User: The target is an N-acetyltransferase domain-containing protein from unclassified Paenibacillus, and the binder is a 67-residue minibinder.
Target sequence: MYSAPMTVSHAREIARWSYAPPYDFYDMGEDDETVEELMRYTAVLKGDGLFGFYCLGSWAQVPAGRGLGYYREGSGAVDIGLGMNPEHAGRGEGKRFVSYVAAEAVRIASPSLLRLTVASFNLRAKKVYERLGFRVVGKFRSGTAEFEVMELLAREHFPAQTR
Starting binder sequence: MKKLKLLKVKKYKSASPSGGYRISAYFEDEDGNEIKMRNGFSFDAEDKTDEELFEMVKKLLEKIQKQ

Co-folded model of the target and the binder:
């Protein structure tokens, strides 16, 4: 898999993705605001198709958690967010995809710490993150949803960066 | 710097892979230009109406423009 600039065609395709319940929490729709936000993100391709996408930095943060202070600067943390094409979900590729995005984040931003935010109900994603060494460091609510902030020490898991 | 007037606030489903909702706030500057903001907010938008979010952004703008 490889990263590519987000095209309008990619963004519209991603916005139409539909997930099986309960993961339809992540369904987006083709609202102009949503498509414009996606244009800020990075496409991940495999062969000729969209495999997923990711974002780095403050766009990966949940606004309610930001207001509660869960994303304070000071530790060299970089937030990551990633979404996988539902056609590839449930095929055992989650660990590989998260590893790819984490490696890209390390390459691009040289973080001391990787951070992500995941809905508590998303046990499938949490298992993948835990297997990669992410640990829960906080929880907060936004409306009826609960979110968990997870962290991974980048130097221990990605010790070699190309100079 | 030019003063901003809040025109509208729209709640939308975030494209963020973390999920949830964001708001888009539309402002007009003194020259009539439209300015849009999405990522700079720390509000919990999930259970709020566009009207409630409008008032929250309006209060924030008033604070920022007090100097």
């Amino acid at each position: 898999m490889y990263s590519a600039p987000m095209t309008v065609s990619h963004a519209r395709e991603i916005a139409r993705w539909s997930y099986a319940p309960p993961y339809d929490f992540y369904d987006m729709g083709e609202d102009d605001e949503t498509v414009e936000e996606l244009m800020r993100y990075t496409a991940v391709l495999k062969g000729d198709g969209l495999f997923g996408f990711y974002c780095l930095g403050s766009w990966a943060q949940v606004p309610a958690g930001r207001g509660l202070g869960y994303y304070r600067e000071g530790s060299g943390a970089v937030d990551i967010g990633l979404g996988m094409n539902p056609e590839h979900a449930g095929r055992g590729e989650g660990k590989r995809f998260v590893s790819y995005v984490a490696a890209e984040a390390v390459r691009i931003a040289s973080p001391s710490l990787l951070r992500l935010t995941v809905a508590s109900f998303n046990l499938r994603a949490k298992k993948v993150y835990e297997r990669l060494g992410f640990r829960v460091v906080g929880k907060f609510r936004s409306g009826t949803a609960e979110f968990e902030v997870m962290e991974l020490l980048a130097r221990e898991h990605f010790p070699a960066q190309t100079r | 710097m030019k003063k901003l007037k809040l025109l509208k606030v729209k709640k939308y489903k975030s494209a963020s892979p973390s999920g949830g909702y964001r708001i888009s706030a539309y402002f007009e500057d003194e020259d009539g230009n439209e300015i849009k903001m999405r990522n700079g907010f720390s509000f919990d938008a999930e259970d709020k109406t566009d009207e409630e979010l409008f008032e929250m952004v309006k209060k924030l703008l008033e604070k920022i423009q007090k100097q």
Every structure and outcome discussed here is computed, not measured in an assay, so whether any design really binds is unknown. Round 1 makes the mutation G19A in a binder loop. What does the added methyl group do?

Expert: Computed binding stays level, so the starting design remains the incumbent. Gly19 only grazes the target's Phe25 and Tyr26, while Ala19 rests against the target's Val62. A methyl group is small, which probably explains why so little changes.

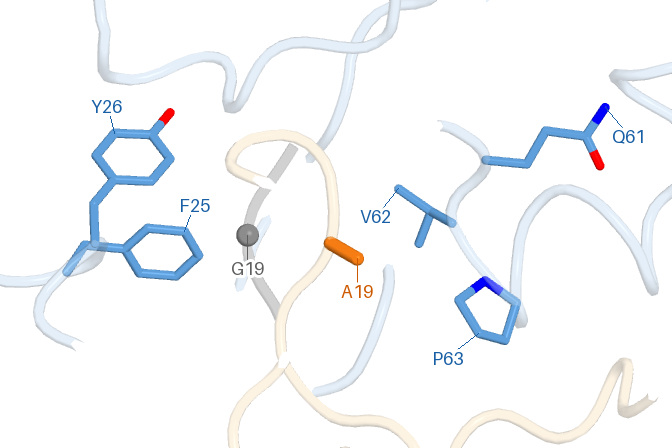
G19A, with the old side chain in gray, the new one in orange and the target's Phe25, Tyr26, Gln61, Val62 and Pro63 in blue. The close-ups each come from a single predicted structure, whose polar contacts are dashed; the discussion ignores those that don't recur across predictions.

User: Round 2 goes back to Gly19 and tries S18N, in the same loop. Does a longer polar side chain help?

Expert: It makes no real difference by the score, and Ser18 stays. The serine side chain hydrogen-bonds to the backbone of the target's Ala60 and Thr117. Asn18 keeps the Ala60 bond, loses the Thr117 one and touches the target's Val62. That gain may offset the loss.

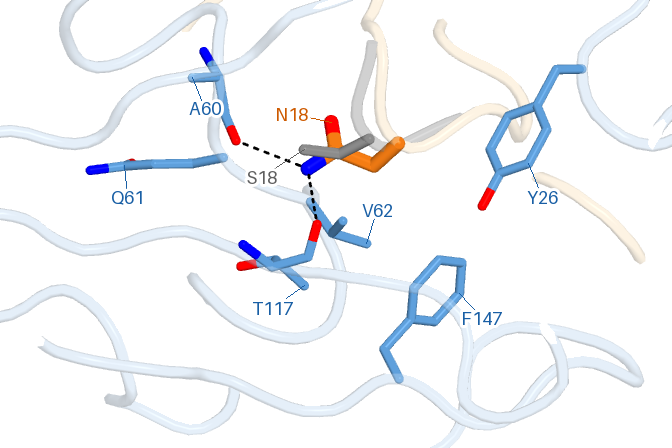
S18N, beside the target's Tyr26, Ala60, Gln61, Val62, Thr117 and Phe147.

User: Round 3 is R38M, still on the starting design. Arg38 is in a loop facing acidic residues of the target. What happens when its charge goes?

Expert: R38M comes out ahead in the prediction and becomes the incumbent. Arg38 forms salt bridges with the target's Glu33 and Glu36 and lies against its Trp59, but it also sits near the target's Arg40, a like charge. Met38 gives up the salt bridges and packs on the same two glutamates. Nearby, the binder's Lys10 gains a salt bridge with Glu33. Removing the repulsion from Arg40 is a likely reason for the gain.

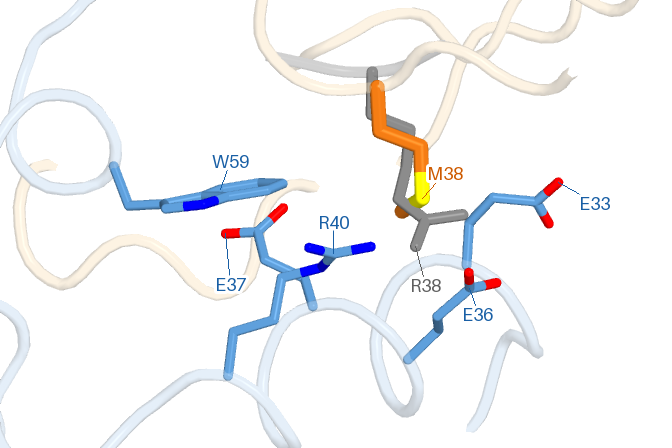
R38M, with the target's Glu33, Glu36, Glu37, Arg40 and Trp59.

User: With Met38 in place, round 4 brings G20R, which puts a long, charged side chain where a loop glycine was. How does it fare?

Expert: Computed binding goes up, and G20R joins R38M in the incumbent. Gly20 hardly reaches the target, whereas Arg20 packs on the target's Phe25. Met38 now also lies against the target's Trp59. On the other side of the ledger, the side chain of the binder's Lys13 loses its hydrogen bond to the backbone of Phe25. The new contact with an aromatic residue probably outweighs that loss.

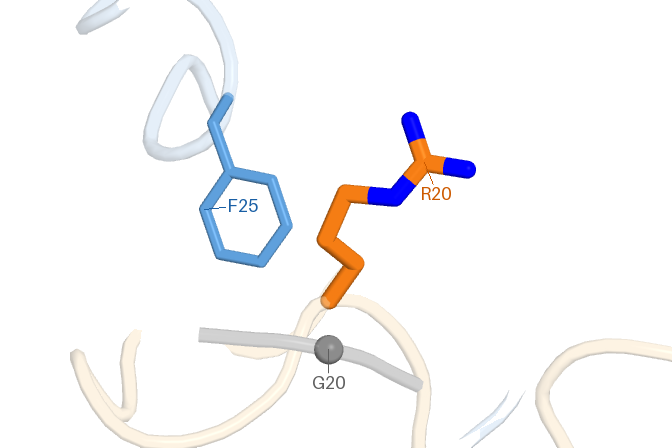
G20R, with the target's Phe25.

User: Round 5 returns to position 38 with M38E. The target has both glutamates and an arginine there, so which matters more to a negative charge?

Expert: M38E is inferior by the score, so Met38 stays. Glu38 does gain a salt bridge with the target's Arg40 and keeps touching Trp59, but it brings a negative charge close to the target's Glu36 and no longer packs on the glutamates. The binder's Lys10 also loses its salt bridge with the target's Asp31. The likeliest reason is repulsion in an acidic patch.

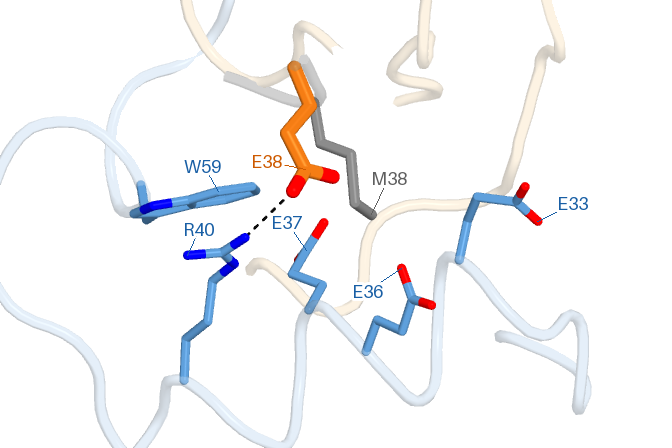
M38E, among the target's Glu33, Glu36, Glu37, Arg40 and Trp59.

User: Round 6 is P17M, in the loop before strand 2. Can a longer, flexible side chain do more than proline?

Expert: Not on its own: the prediction puts it level with the incumbent, and Pro17 is kept. Pro17 packs on the target's Gly81 and Leu82, and Met17 turns to the target's Tyr19 and Tyr26 instead. One set of nonpolar contacts seems to be traded for another.

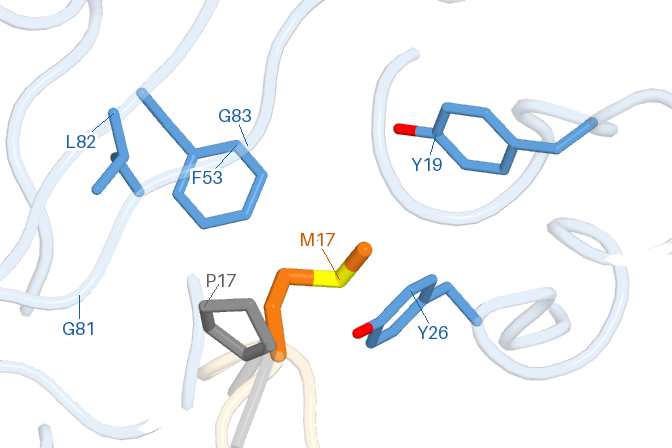
P17M, with the target's Tyr19, Tyr26, Phe53, Gly81, Leu82 and Gly83.

User: Round 7 swaps one aromatic for a larger one, F41W, in the loop after strand 3. Does size matter here?

Expert: No shift is expected from it, and Phe41 stays. The contact at this position is a hydrogen bond from the binder's own backbone to the target's Arg66, and it is there with either residue. That may be why the side chain counts for little. The binder's Ser24 loses a hydrogen bond to the target's Glu33, without a visible cost.

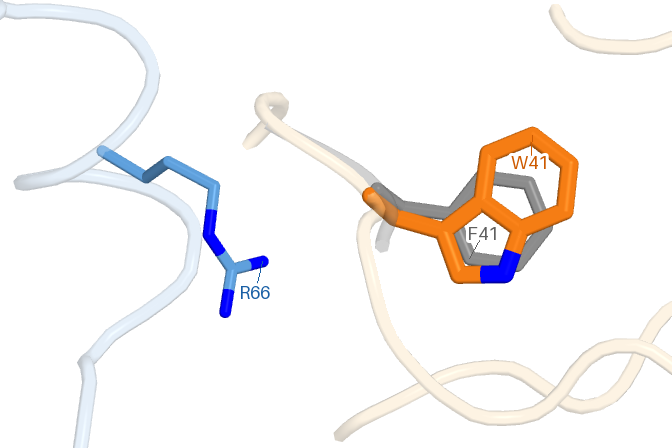
F41W, near the target's Arg66.

User: Round 8 combines four mutations: A15N/G19A/S24H/K36E. Two are in the loop, one is in strand 2, and the last reverses a charge in strand 3. What is the result?

Expert: The combination is far inferior by the score, and none of it is carried forward. The prediction no longer settles on a way for this variant to dock, so there are no new contacts to read. In the incumbent, Ala15 bonds through its backbone to the target's Glu37, Ser24 hydrogen-bonds to Glu33, and Lys36 forms salt bridges with Glu33 and Glu36. Putting a glutamate at position 36 should repel those two acids, but with four changes made together, the blame cannot be assigned.

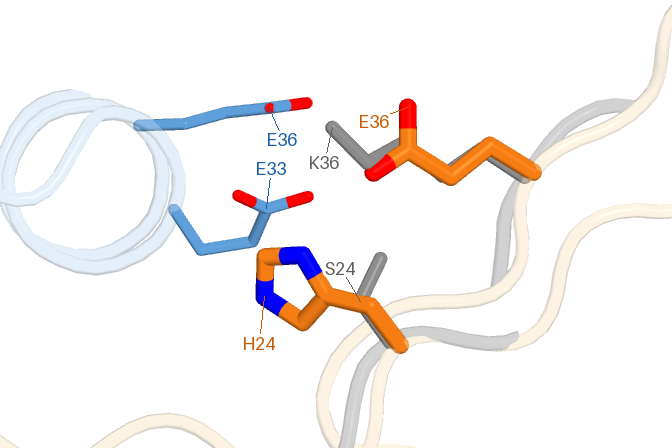
K36E and S24H laid onto the earlier design's pose, with the target's Glu33 and Glu36.

User: Round 9 is F43S, which replaces a loop aromatic with a small polar residue. Is the phenylalanine needed?

Expert: Apparently not for binding: the computed result is unchanged, and Phe43 simply stays. Both residues come only lightly near the target's Pro63 and Ala64. A side chain with so little contact probably has little to lose at the interface.

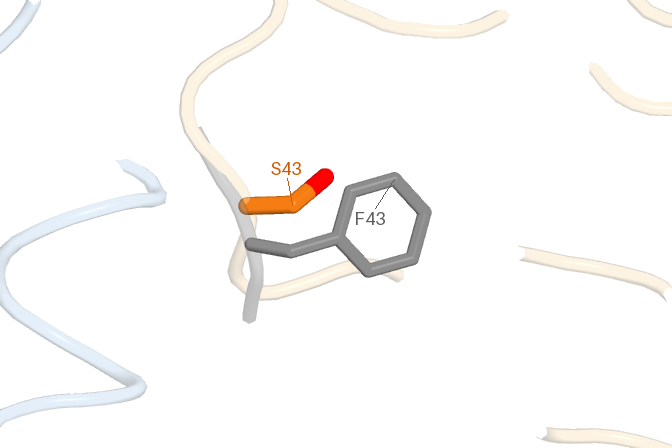
F43S, at a spot where no target residue is close enough to be drawn.

User: Round 10 is N39A, next to Met38. What does the amide contribute?

Expert: N39A comes out behind in the prediction, so Asn39 remains. Its side chain hydrogen-bonds to the target's Ser58 and Arg66 and packs on Trp59. Ala39 still touches Trp59 but cannot make those side-chain bonds, and Met38 loses its contacts with the target's Glu37 and Trp59. The missing polar group is the probable cause.

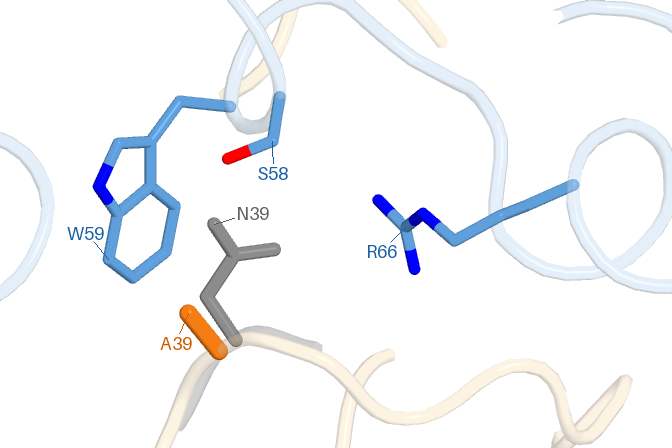
N39A, with the target's Ser58, Trp59 and Arg66.

User: Round 11 brings back P17M and F41W and adds two new mutations, as P17M/Y26W/F41W/D44S. Residue 26 is in strand 2 and residue 44 in a loop. How does the set do?

Expert: The set is superior by the score, and all four mutations join the incumbent. Met17 now reaches the target's Tyr19, Tyr26, Phe53, Leu82 and Gly83, a broader nonpolar contact than proline had. Trp26 packs on the target's Glu33, where Tyr26 made a hydrogen bond. Trp41 keeps the backbone bond to Arg66. Ser44 keeps a hydrogen bond to the target's Ser142 but drops Asp44's other contacts. P17M and F41W were each neutral alone, and the other two have not been tried separately, so the gain belongs to the set.

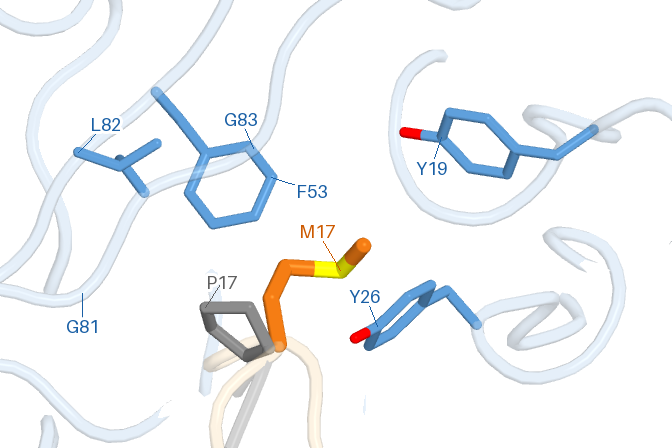
P17M as part of the four-mutation set, with the target's Tyr19, Tyr26, Phe53, Gly81, Leu82 and Gly83.

User: Round 12 moves to the helix with M56I, away from the target. Can a change there be felt?

Expert: It is expected neither to help nor to hurt, and Met56 stays. Neither residue has a steady contact with the target. The binder's Glu46 loses its hydrogen bond to the target's Thr144, yet the outcome holds, so that bond may be worth little.

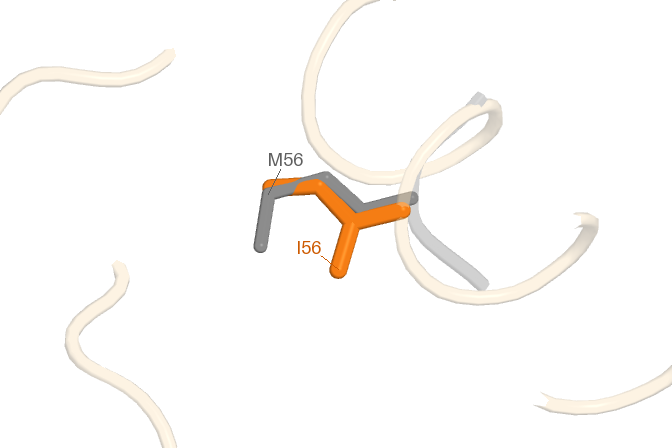
M56I in the binder's helix, with no target residue close enough to be drawn.

User: Round 13 is K13F, replacing a strand 1 lysine with a large aromatic. Does it suit the spot?

Expert: K13F is expected to hurt badly, and Lys13 is kept. Lys13 packs on the target's Met28, while its backbone hydrogen-bonds to Thr34. With Phe13 the prediction finds no dependable placement of the binder. Losing a positive charge near an acidic surface may contribute, but the contacts do not explain so large a drop.

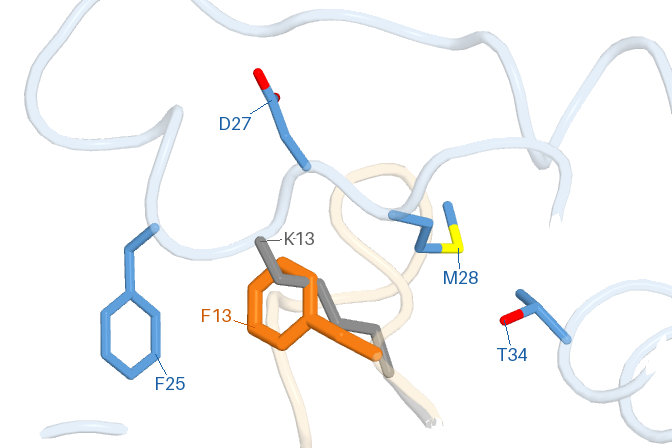
K13F laid onto the earlier design's pose, with the target's Phe25, Asp27, Met28 and Thr34.

User: Round 14 is S44T, one methyl group more at a position changed in round 11. Any effect?

Expert: Computed binding does not move, and Ser44 stays. Thr44 makes the same hydrogen bond to the target's Ser142. The two side chains share a hydroxyl group, which fits the lack of change.

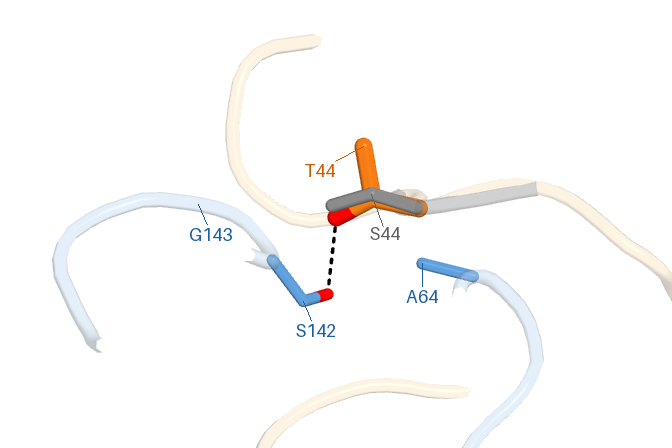
S44T, with the target's Ala64, Ser142 and Gly143.

User: Round 15 takes that hydroxyl away with S44A. Is the hydrogen bond needed?

Expert: The score calls it even, so Ser44 is retained but looks dispensable. Ala44 only brushes the target's Ala64, Ser142 and Gly143. The binder's Glu46 picks up a hydrogen bond to Ser142 while losing the one to Thr144, which may make up for the change.

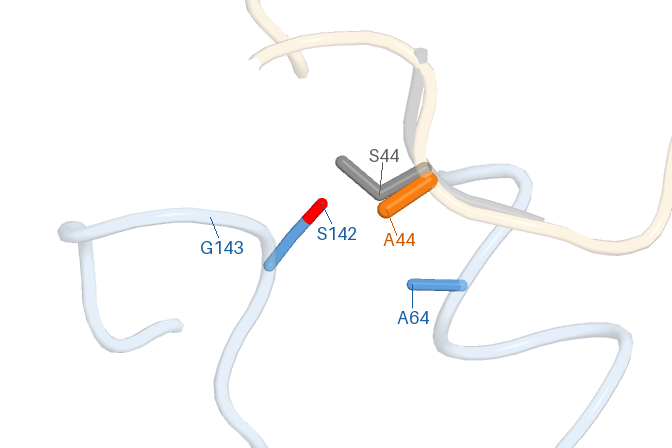
S44A, with the target's Ala64, Ser142 and Gly143.

User: Round 16 is M38R, which restores the original arginine in the much-changed incumbent. Does it fare differently now?

Expert: It comes out behind, and Met38 holds its place. Arg38 regains a salt bridge with the target's Glu36 and still touches Trp59, but it is again close to Arg40 and loses the packing on Glu33 and Glu37. As before, repulsion from Arg40 is a plausible reason.

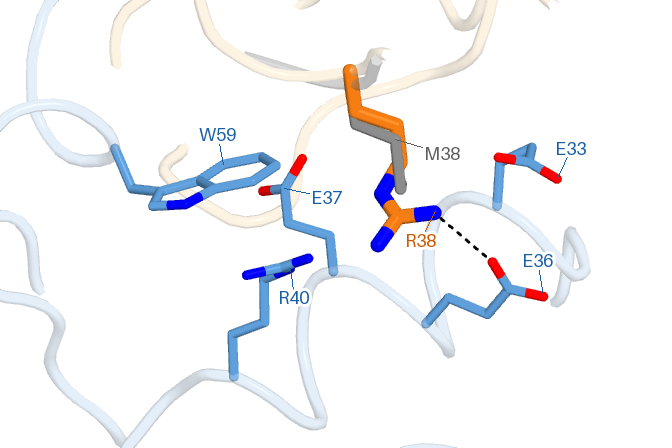
M38R, with the target's Glu33, Glu36, Glu37, Arg40 and Trp59.

User: Round 17 is G19D, which puts a negative charge on the loop glycine. What does it do?

Expert: The prediction shows no meaningful change, and Gly19 stays. Asp19 packs on the target's Val62 and Pro63, which Gly19 barely reached. These are nonpolar residues, so the acid probably gains little from them.

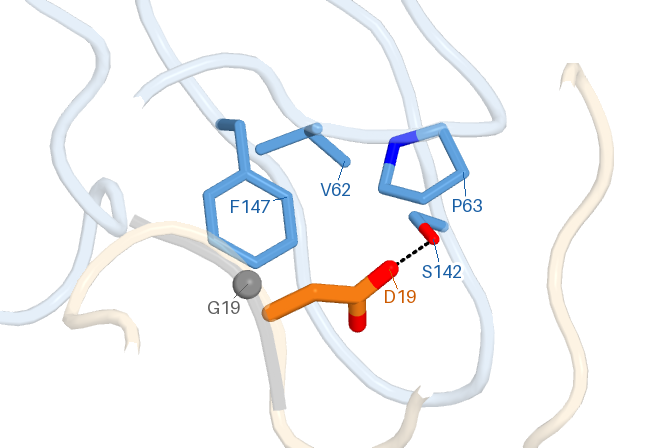
G19D, with the target's Val62, Pro63, Ser142 and Phe147.

User: Which design stands at the end, and how does it compare with the start?

Expert: The round 11 incumbent is the overall best. It carries P17M, G20R, Y26W, R38M, F41W and D44S, and it is far superior to the starting design by the score, with a confidently predicted interface.
Final binder sequence: MKKLKLLKVKKYKSASMSGRYRISAWFEDEDGNEIKMMNGWSFSAEDKTDEELFEMVKKLLEKIQKQ

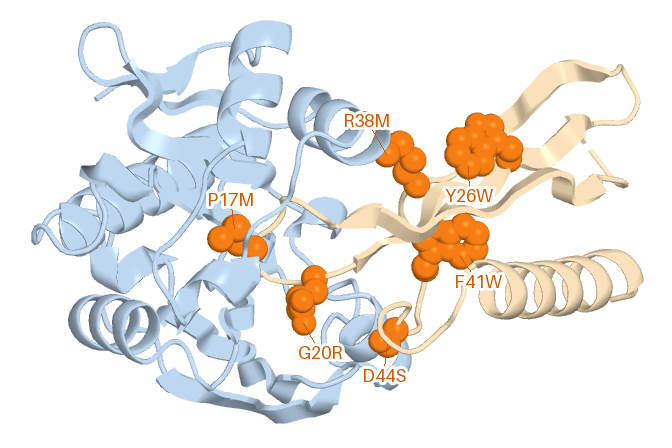
The whole final complex, with the target in pale blue, the binder in pale orange and the side chains that differ from the start as orange spheres.

User: What, then, does this target want from a binder?

Expert: The predictions favor a binder that answers the acidic patch at the target's Asp31, Glu33, Glu36 and Glu37 with positive and polar groups. In the final model, Lys10, Arg22 and Lys36 form salt bridges there, and Ser14 and the backbones of Ala15 and Ser16 hydrogen-bond to Glu37. Lys10, Arg22, Ser14 and Ser16 were never varied, so their importance is read from contacts alone.

Position 38 is the exception within that patch. It favors an uncharged, flexible methionine over both arginine, which sits near the target's Arg40, and glutamate, which sits near Glu36. Position 39 wants asparagine's polar side chain for Ser58 and Arg66, and alanine is predicted to be weaker. Position 20 favors an arginine that can lie on Phe25. Position 13 should keep its lysine rather than take a phenylalanine.

Methionine at 17 and tryptophan at 26 and 41 are favored only as part of a set with serine at 44. Methionine at 17 or tryptophan at 41 alone changes nothing, and serine, threonine and alanine at 44 rank alike. Positions 18, 19, 43 and 56 tolerated every single change tried, so they offer little leverage. The main thing to avoid is negative charge facing the glutamates: it is predicted to hurt at 38, and it is suspect at 36, where it was tested only alongside other changes.